# Side-chain replacements in a nanobody against a DUF504 domain-containing protein

Target, a DUF504 domain-containing protein: METKFELIEKELIENLYFPTEQVLEELKDRTQLKAELERAQVLGNVEHAKIKIYFEDAVSKKVVDTTVWGVTDQEIILKKGVTIPIHRIYKIV

Starting nanobody, numbered sequentially rather than by an antibody scheme: QVQLVESGGGLVQAGGSLRLSCTASGRTFGIKYLAWFRQAPGKEREFLATVKWSDGKAYYMDSVKGRFTISRDKGKNTVYLQMDSLKPEDTAVYYCTALLRGGNYFGYWGQGTQVTVSS

This is the structural model for those sequences.
């Protein structure tokens, strides 16, 4: 049963707790996500474009609509300096 | 709690270089990332670069890649921003900031250091 992703404001992300488990089980999907995140960083840096980031904290599936500023090996850095661990991200649009 | 103090700002001609420093004190054992942001007049703060404290690996915003280099010295609890090929558009207050382990937010900020690039 697909649960809906709840919209969250980026300022509230700092209050979330993220489990250690990866939400994408397949390496192929994780590799594709990483490439998409790196492209999103370019769009955010050059065009200031917002994207939707679908993720899951300890409580529920959530979506945030914001700009990706940076991508490290473990985190994405979003506008306002909030971060989401990559292992908790399902997709971006 | 972490305290951050920036230094090294100043006036420089276009094409020149500056090196900024930021020394961390307090509960520094919890630092996961140190980063540099800047804020130009009338604009929001923007991310420039971050370094992972444990291994020194650096990550950059595309607009500064190739011109700016972030690095760290764990023994001195210090992060650096080497800025080369400076342009008038780089004029801003530069802030050092920290993200701690377990956090989802850069929550500790220095007072900032002014960099002014003249043509």
């Amino acid at each position: 049963m697909e649960t809906k992703f709840e919209l969250i404001e980026k300022e509230l992300i700092e209050n979330l707790y993220f489990p250690t488990e990866q939400v994408l089980e397949e390496l192929k999907d994780r590799t594709q996500l990483k490439a998409e995140l790196e492209r999103a960083q370019v769009l955010g840096n050059v065009e200031h474009a917002k994207i939707k980031i679908y993720f899951e904290d300890a409580v529920s599936k959530k979506v945030v609509d914001t700009t990706v500023w940076g991508v490290t090996d473990q985190e994405i850095i979003l506008k306002k300096g909030v971060t989401i661990p990559i292992h908790r991200i399902y997709k971006i649009v | 709690q972490v305290q951050l103090v920036e230094s090294g700002g100043g006036l420089v001609q276009a094409g020149g270089s500056l090196r900024l420093s930021c020394t961390a004190s307090g509960r520094t054992f919890g630092i996961k990332y140190l980063a540099w942001f800047r804020q130009a007049p009338g604009k929001e703060r923007e991310f420039l670069a971050t370094v992972k404290w444990s291994d020194g690996k650096a990550y950059y915003m595309d607009s500064v890649k190739g011109r700016f280099t972030i690095s760290r010295d764990k023994g001195k609890n210090t992060v650096y921003l080497q800025m080369d090929s400076l342009k008038p558009e780089d004029t801003a207050v530069y802030y050092c900031t920290a993200l701690l382990r377990g956090g989802n937010y850069f929550g500790y900020w220095g007072q900032g250091t002014q960099v002014t690039v003249s043509s």

All structures and outcomes here are model predictions, and none was tested experimentally.

## L99R/Y105R

The predicted affinity flag for L99R/Y105R was flat against the starting design. In CDR3, L99 had rested on target T83, and Y105 on target E14 and V82. The arginines formed salt bridges, R99 with target E75 and R105 with E14, while the V82 contact and a hydrogen bond from binder Y59 disappeared. Gains and losses may have cancelled, and the starting design remained the current lead.

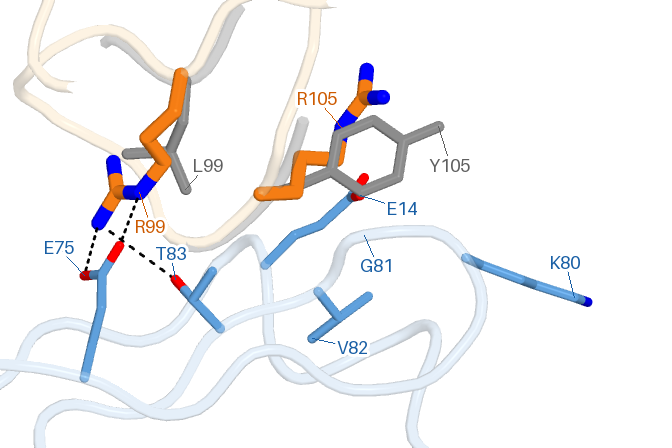
L99R/Y105R near target E14, E75 and T83, with old side chains gray, new ones orange and target residues blue. Throughout, dashed lines are the polar contacts of just the one model drawn; only those that persist from model to model count as bonds in the text.

## Y33L/T50I/F106S

When it came to Y33L/T50I/F106S, predicted binding got much worse. Y33 in CDR1 had hydrogen-bonded to target T72, T50 in CDR2 had only grazed the target, and F106 in CDR3 had lain against target I77 and G81. The variant yielded no reliable pose. Removing two aromatic rings was a plausible cause, though no replacement could be blamed individually.

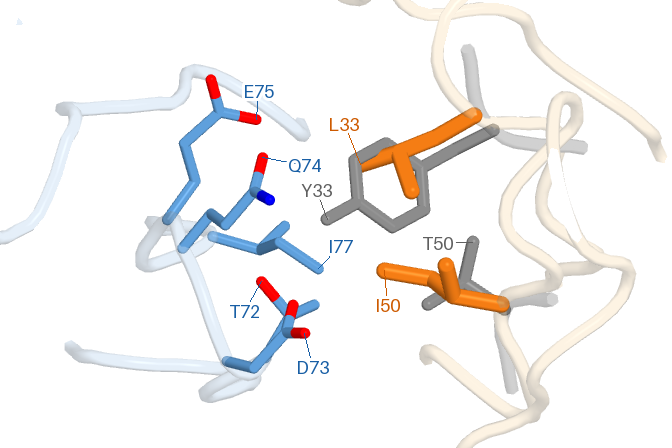
Y33L/T50I beside target T72, E75 and I77.

## T50Y/L99R/Y105R

Variant T50Y/L99R/Y105R showed a gain in predicted affinity and became the current lead. Where the short threonine had hardly reached the target, Y50 pressed against target T72 and hydrogen-bonded to the D73 backbone. The arginines again paired with target E75 and E14, and R105 also bonded to the target K80 backbone. Since the arginines alone had made no difference, the gain pointed to T50Y, at least in their company.

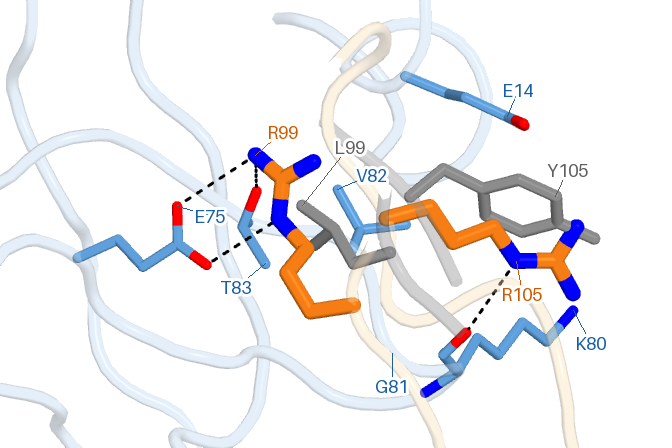
L99R/Y105R with target E14, E75, K80 and T83.

## Y50W/F106R

For the Y50W/F106R variant, the modelled strength of binding shrank sharply. W50 stayed against target T72 but hydrogen-bonded to the backbone of V71 instead of D73. R106 turned to target E14 and K80, giving up the phenylalanine's contacts with I77 and T83 and its backbone bond to G81. A charged side chain probably suited that largely nonpolar strand surface poorly, although the bulkier tryptophan may have contributed.

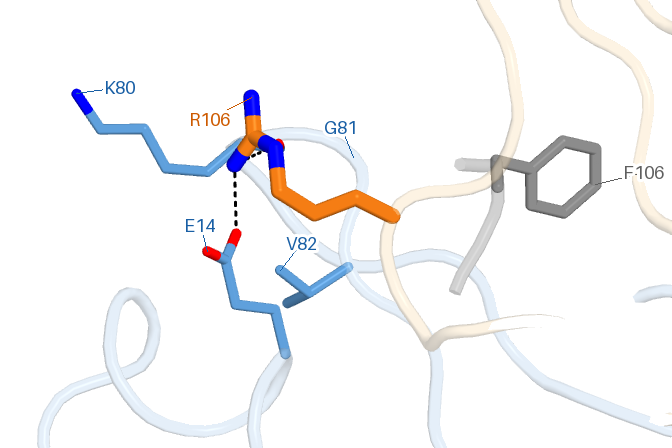
F106R near target E14, K80 and G81, with the old binder laid onto the new pose.

## R101G/G103S

R101G/G103S was flagged as up in predicted affinity and became the current lead. Both replacements lay in CDR3. G103 had only brushed target E14, whereas the serine hydroxyl gave this loop glutamate another hydrogen bond. Position 101 had no lasting contact before or after, though glycine may have eased the loop's shape. Binder framework residues 42 to 44 also gained contacts with target N45 and H48 as CDR1 lost some, so the credit could not be divided.

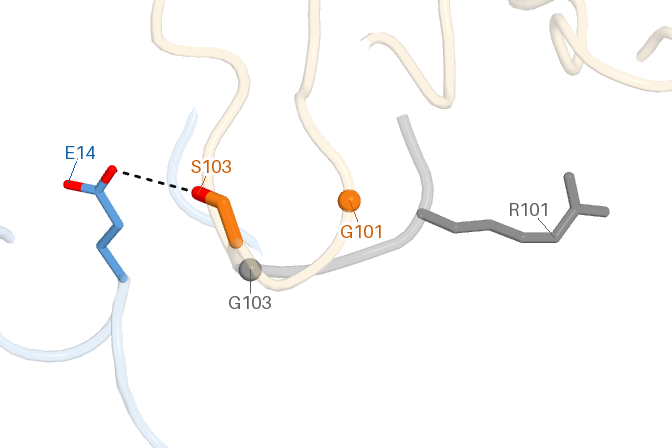
R101G/G103S with target E14.

## G30S/S103G/R105E

With G30S/S103G/R105E, binding was predicted to get worse. G103 lost the hydrogen bond to target E14, and E105 put a negative charge beside that glutamate where arginine had formed a salt bridge. Position 30 in CDR1 stayed clear of the target, so the changes around E14 were the likelier cause.

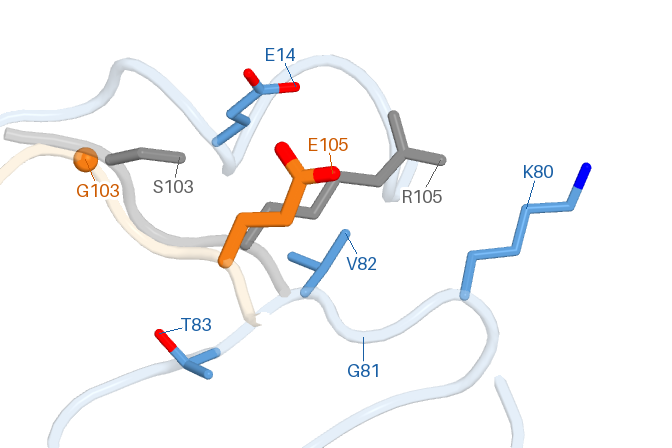
S103G/R105E near target E14, K80 and V82.

## N104Y/R105L

Variant N104Y/R105L gave a large loss in computed affinity. N104 had anchored CDR3 through hydrogen bonds to the backbone of target I13, E14 and L16, and R105 had paired with E14. No dependable pose emerged. Tyrosine presumably could not reproduce the compact amide's bonds, and leucine offered no charge.

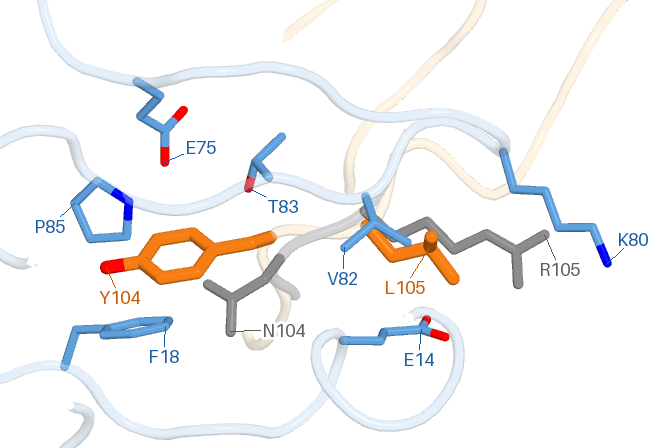
N104Y/R105L near target E14, F18 and T83, with the variant laid onto the earlier design's pose.

## S103Y/R105Y

For S103Y/R105Y, the expected strength of binding fell steeply. Y103 lay against target N15 instead of hydrogen-bonding to E14. Y105 still touched target E14 and V82 but lacked the salt bridge and the bond to the K80 backbone. Aromatic contact appeared to be a poor substitute for polar partners at this acidic site.

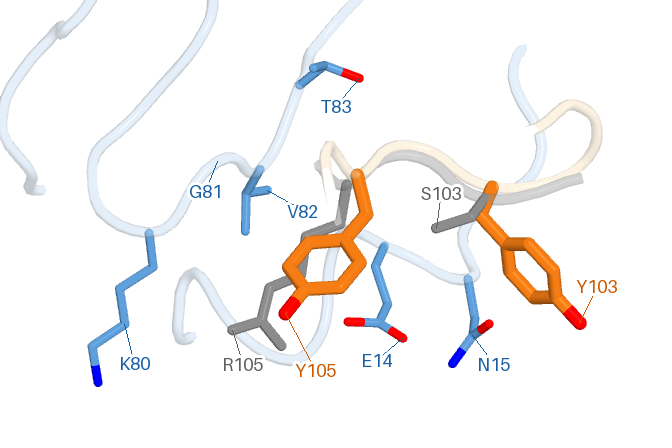
S103Y/R105Y beside target E14, N15 and V82.

## N104I/R105K

The predicted affinity flag for N104I/R105K pointed down. I104 fitted against target I13, E14 and F18 and kept its backbone pairing with T83, but its hydrocarbon side chain could not make the amide's hydrogen bonds. K105 preserved the E14 salt bridge without bonding to target K80, and binder S103 also let go of E14. Shape and charge alone seemed insufficient here.

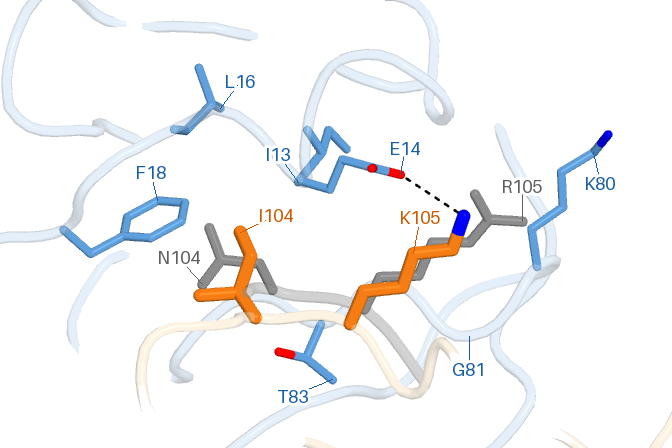
N104I/R105K with target I13, E14, L16 and F18.

## R99L/R105E

As for R99L/R105E, modelled binding became far weaker. L99 still touched target T83 but could not pair with E75, while E105 faced the like charge of target E14. Both CDR3 salt bridges were gone, and binder K32 regaining one with E75 evidently did not compensate.

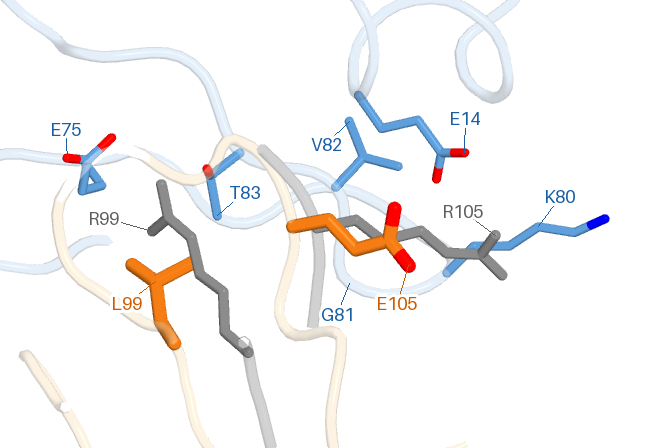
R99L/R105E near target E14, E75 and T83.

## Y59W/S103L/R105K

Variant Y59W/S103L/R105K registered a loss in predicted affinity. In CDR2, Y59 had rested on target T72 and D73, but the larger tryptophan found no stable contact. L103 exchanged the hydrogen bond to target E14 for packing against E14 and N15. K105 again kept the salt bridge and missed the K80 backbone. Any of these changes could have mattered.

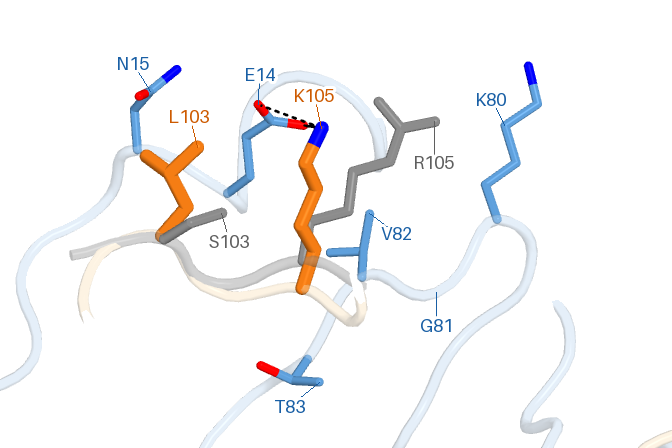
S103L/R105K beside target E14, N15 and K80.

## Y50T/R99L/R105Y

For Y50T/R99L/R105Y, which restored three starting residues, computed binding strength dropped greatly. T50 touched target I77 instead of T72 and D73, L99 and Y105 lost the salt bridges to target E75 and E14, and the nanobody shifted on the target. The reversal supported the value of the three residues as a set.

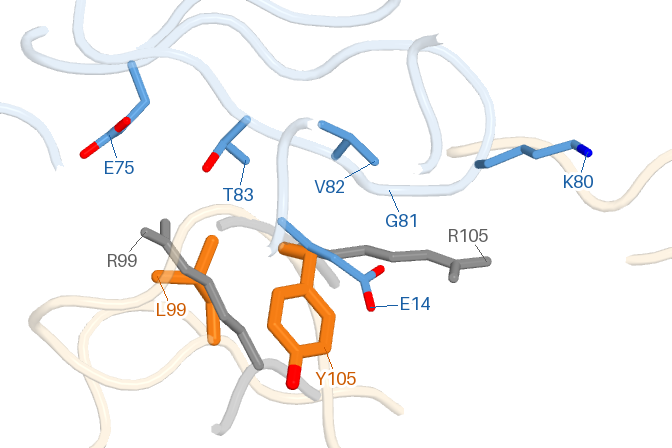
R99L/R105Y with target E14, E75, V82 and T83.

## R99H/S103L

R99H/S103L was flagged as far down in predicted affinity. H99 hydrogen-bonded to target T83, but histidine, shorter than arginine and mostly uncharged, made no salt bridge with E75. L103 lost the bond to target E14 and only skimmed T83. Each glutamate thus lost a CDR3 partner, which probably explained the drop.

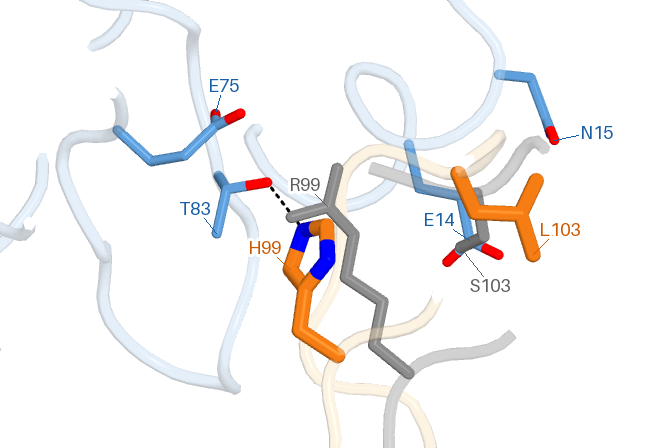
R99H/S103L near target E14, E75 and T83.

## A58T/R99K

When it came to A58T/R99K, predicted binding got worse. K99 kept both the salt bridge to target E75 and the contact with T83, and position 58 in CDR2 had no regular contact in either form. Some binder framework contacts vanished while CDR1 gained others. The contacts did not clearly explain the decline.

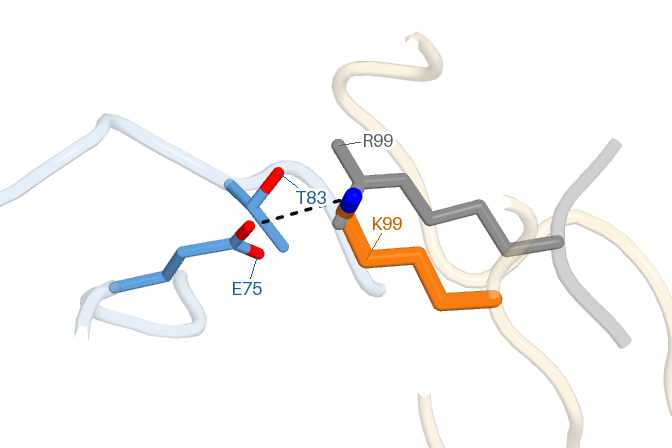
R99K beside target E75 and T83.

## K32Y/Y33K

Variant K32Y/Y33K brought a gain in modelled affinity and became the current lead. Although both CDR1 residues had engaged the starting interface, neither held a consistent contact in the preceding lead. After the swap, K33 hydrogen-bonded to target Q74 and formed a salt bridge with E75, while Y32 just grazed Q74. Moving the positive charge along by one position seemed to aim it better at the glutamate.

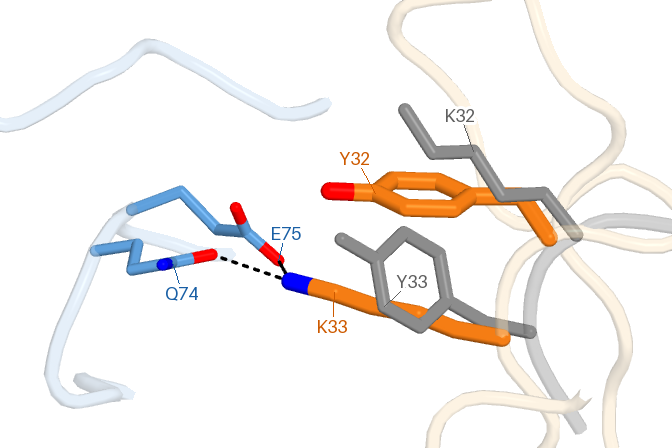
K32Y/Y33K with target Q74 and E75.

## Y32R/R99V/R105G

For the Y32R/R99V/R105G variant, the predicted strength of binding shrank substantially. V99 lost the salt bridge to target E75, and G105 traded all the arginine's contacts for one backbone hydrogen bond to target T83. R32 found no lasting partner, suggesting that positive charge helped only where it reached an acidic group.

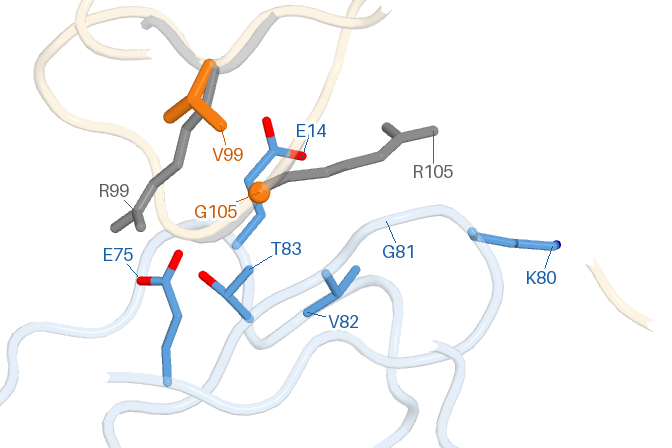
R99V/R105G near target E14, E75 and T83.

## Y50I/S103A/R105L

The computed affinity flag for Y50I/S103A/R105L was strongly down. The original side chains had hydrogen-bonded to target D73, E14 and K80, respectively, and R105 had also made a salt bridge. The nonpolar replacements could do none of this, a likely reason that the variant settled into no trustworthy pose.

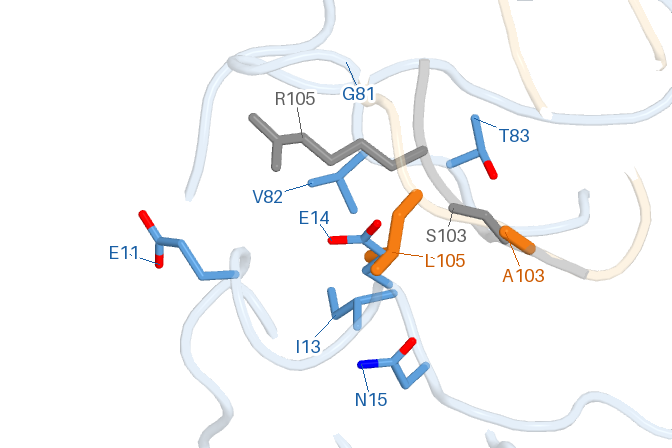
S103A/R105L near target E14, G81 and V82, with the variant laid onto the earlier design's pose.

## Y50Q/K52Y

With Y50Q/K52Y, binding was expected to get much worse. Q50 made only glancing contacts, losing the tyrosine's hold on target T72 and D73. Also in CDR2, K52 had scarcely touched target Q74, whereas Y52 hydrogen-bonded to T72 and E75. However, the pose moved, and binder F37 came off target W69 and I77. A tyrosine at 52 apparently could not stand in for one at 50.

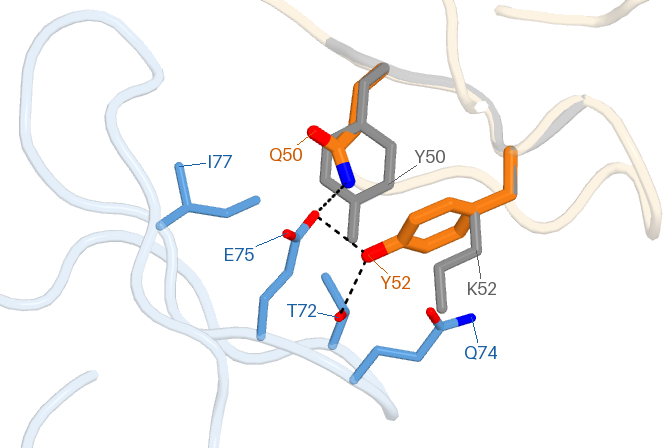
Y50Q/K52Y near target T72, Q74 and E75, with the old binder laid onto the new pose.

## Y59F/S103G/F106L

Variant Y59F/S103G/F106L showed a large loss in predicted affinity. It removed a hydroxyl near target T72 and D73, the serine that bonded to target E14, and the ring covering target I77, G81 and T83. No convincing pose was found, so the effects of these modest chemical changes could not be separated.

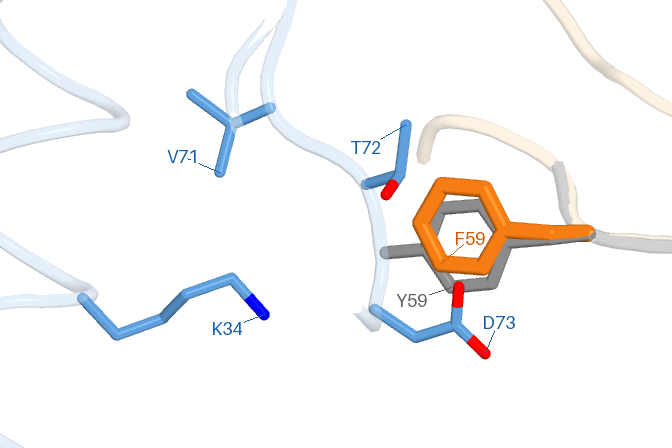
Y59F near target T72 and D73, with the variant laid onto the earlier design's pose.

## Final design and target preferences

The best design carried K32Y/Y33K/T50Y/L99R/R101G/G103S/Y105R. It had a confidently modelled interface and was predicted to bind far better than the starting nanobody.

Final sequence: QVQLVESGGGLVQAGGSLRLSCTASGRTFGIYKLAWFRQAPGKEREFLAYVKWSDGKAYYMDSVKGRFTISRDKGKNTVYLQMDSLKPEDTAVYYCTARLGGSNRFGYWGQGTQVTVSS

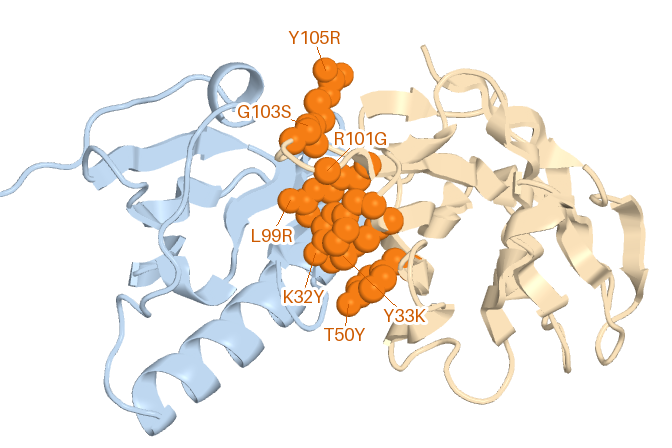
The whole final complex, with the target pale blue, the binder pale orange and side chains that differ from the start shown as orange spheres.

The predictions favored well-placed positive charges and hydrogen-bond donors around two target glutamates. Target E14 was best served by binder R105 and the small hydroxyl of S103, and target E75 by binder R99 and K33. Variants with lysine at 99 or 105 kept the salt bridges yet fared worse, though each carried other replacements too. Between S103 and R105, the compact amide of N104 tied CDR3 to the target backbone.

Elsewhere, the models favored aromatic side chains: binder Y50 and Y59 against target T72 and D73, and F106 over target I77, G81 and T83. The binder framework completed the interface, with F37, F47 and W109 around target W69 and I77, and E44 paired with target K79.

Although most replacements were tried only in combination, the predictions argued against acidic or uncharged residues at binder position 105, bulky residues at 103, replacing N104, and giving up the arginine at 99, the tyrosines at 50 and 59 or the phenylalanine at 106.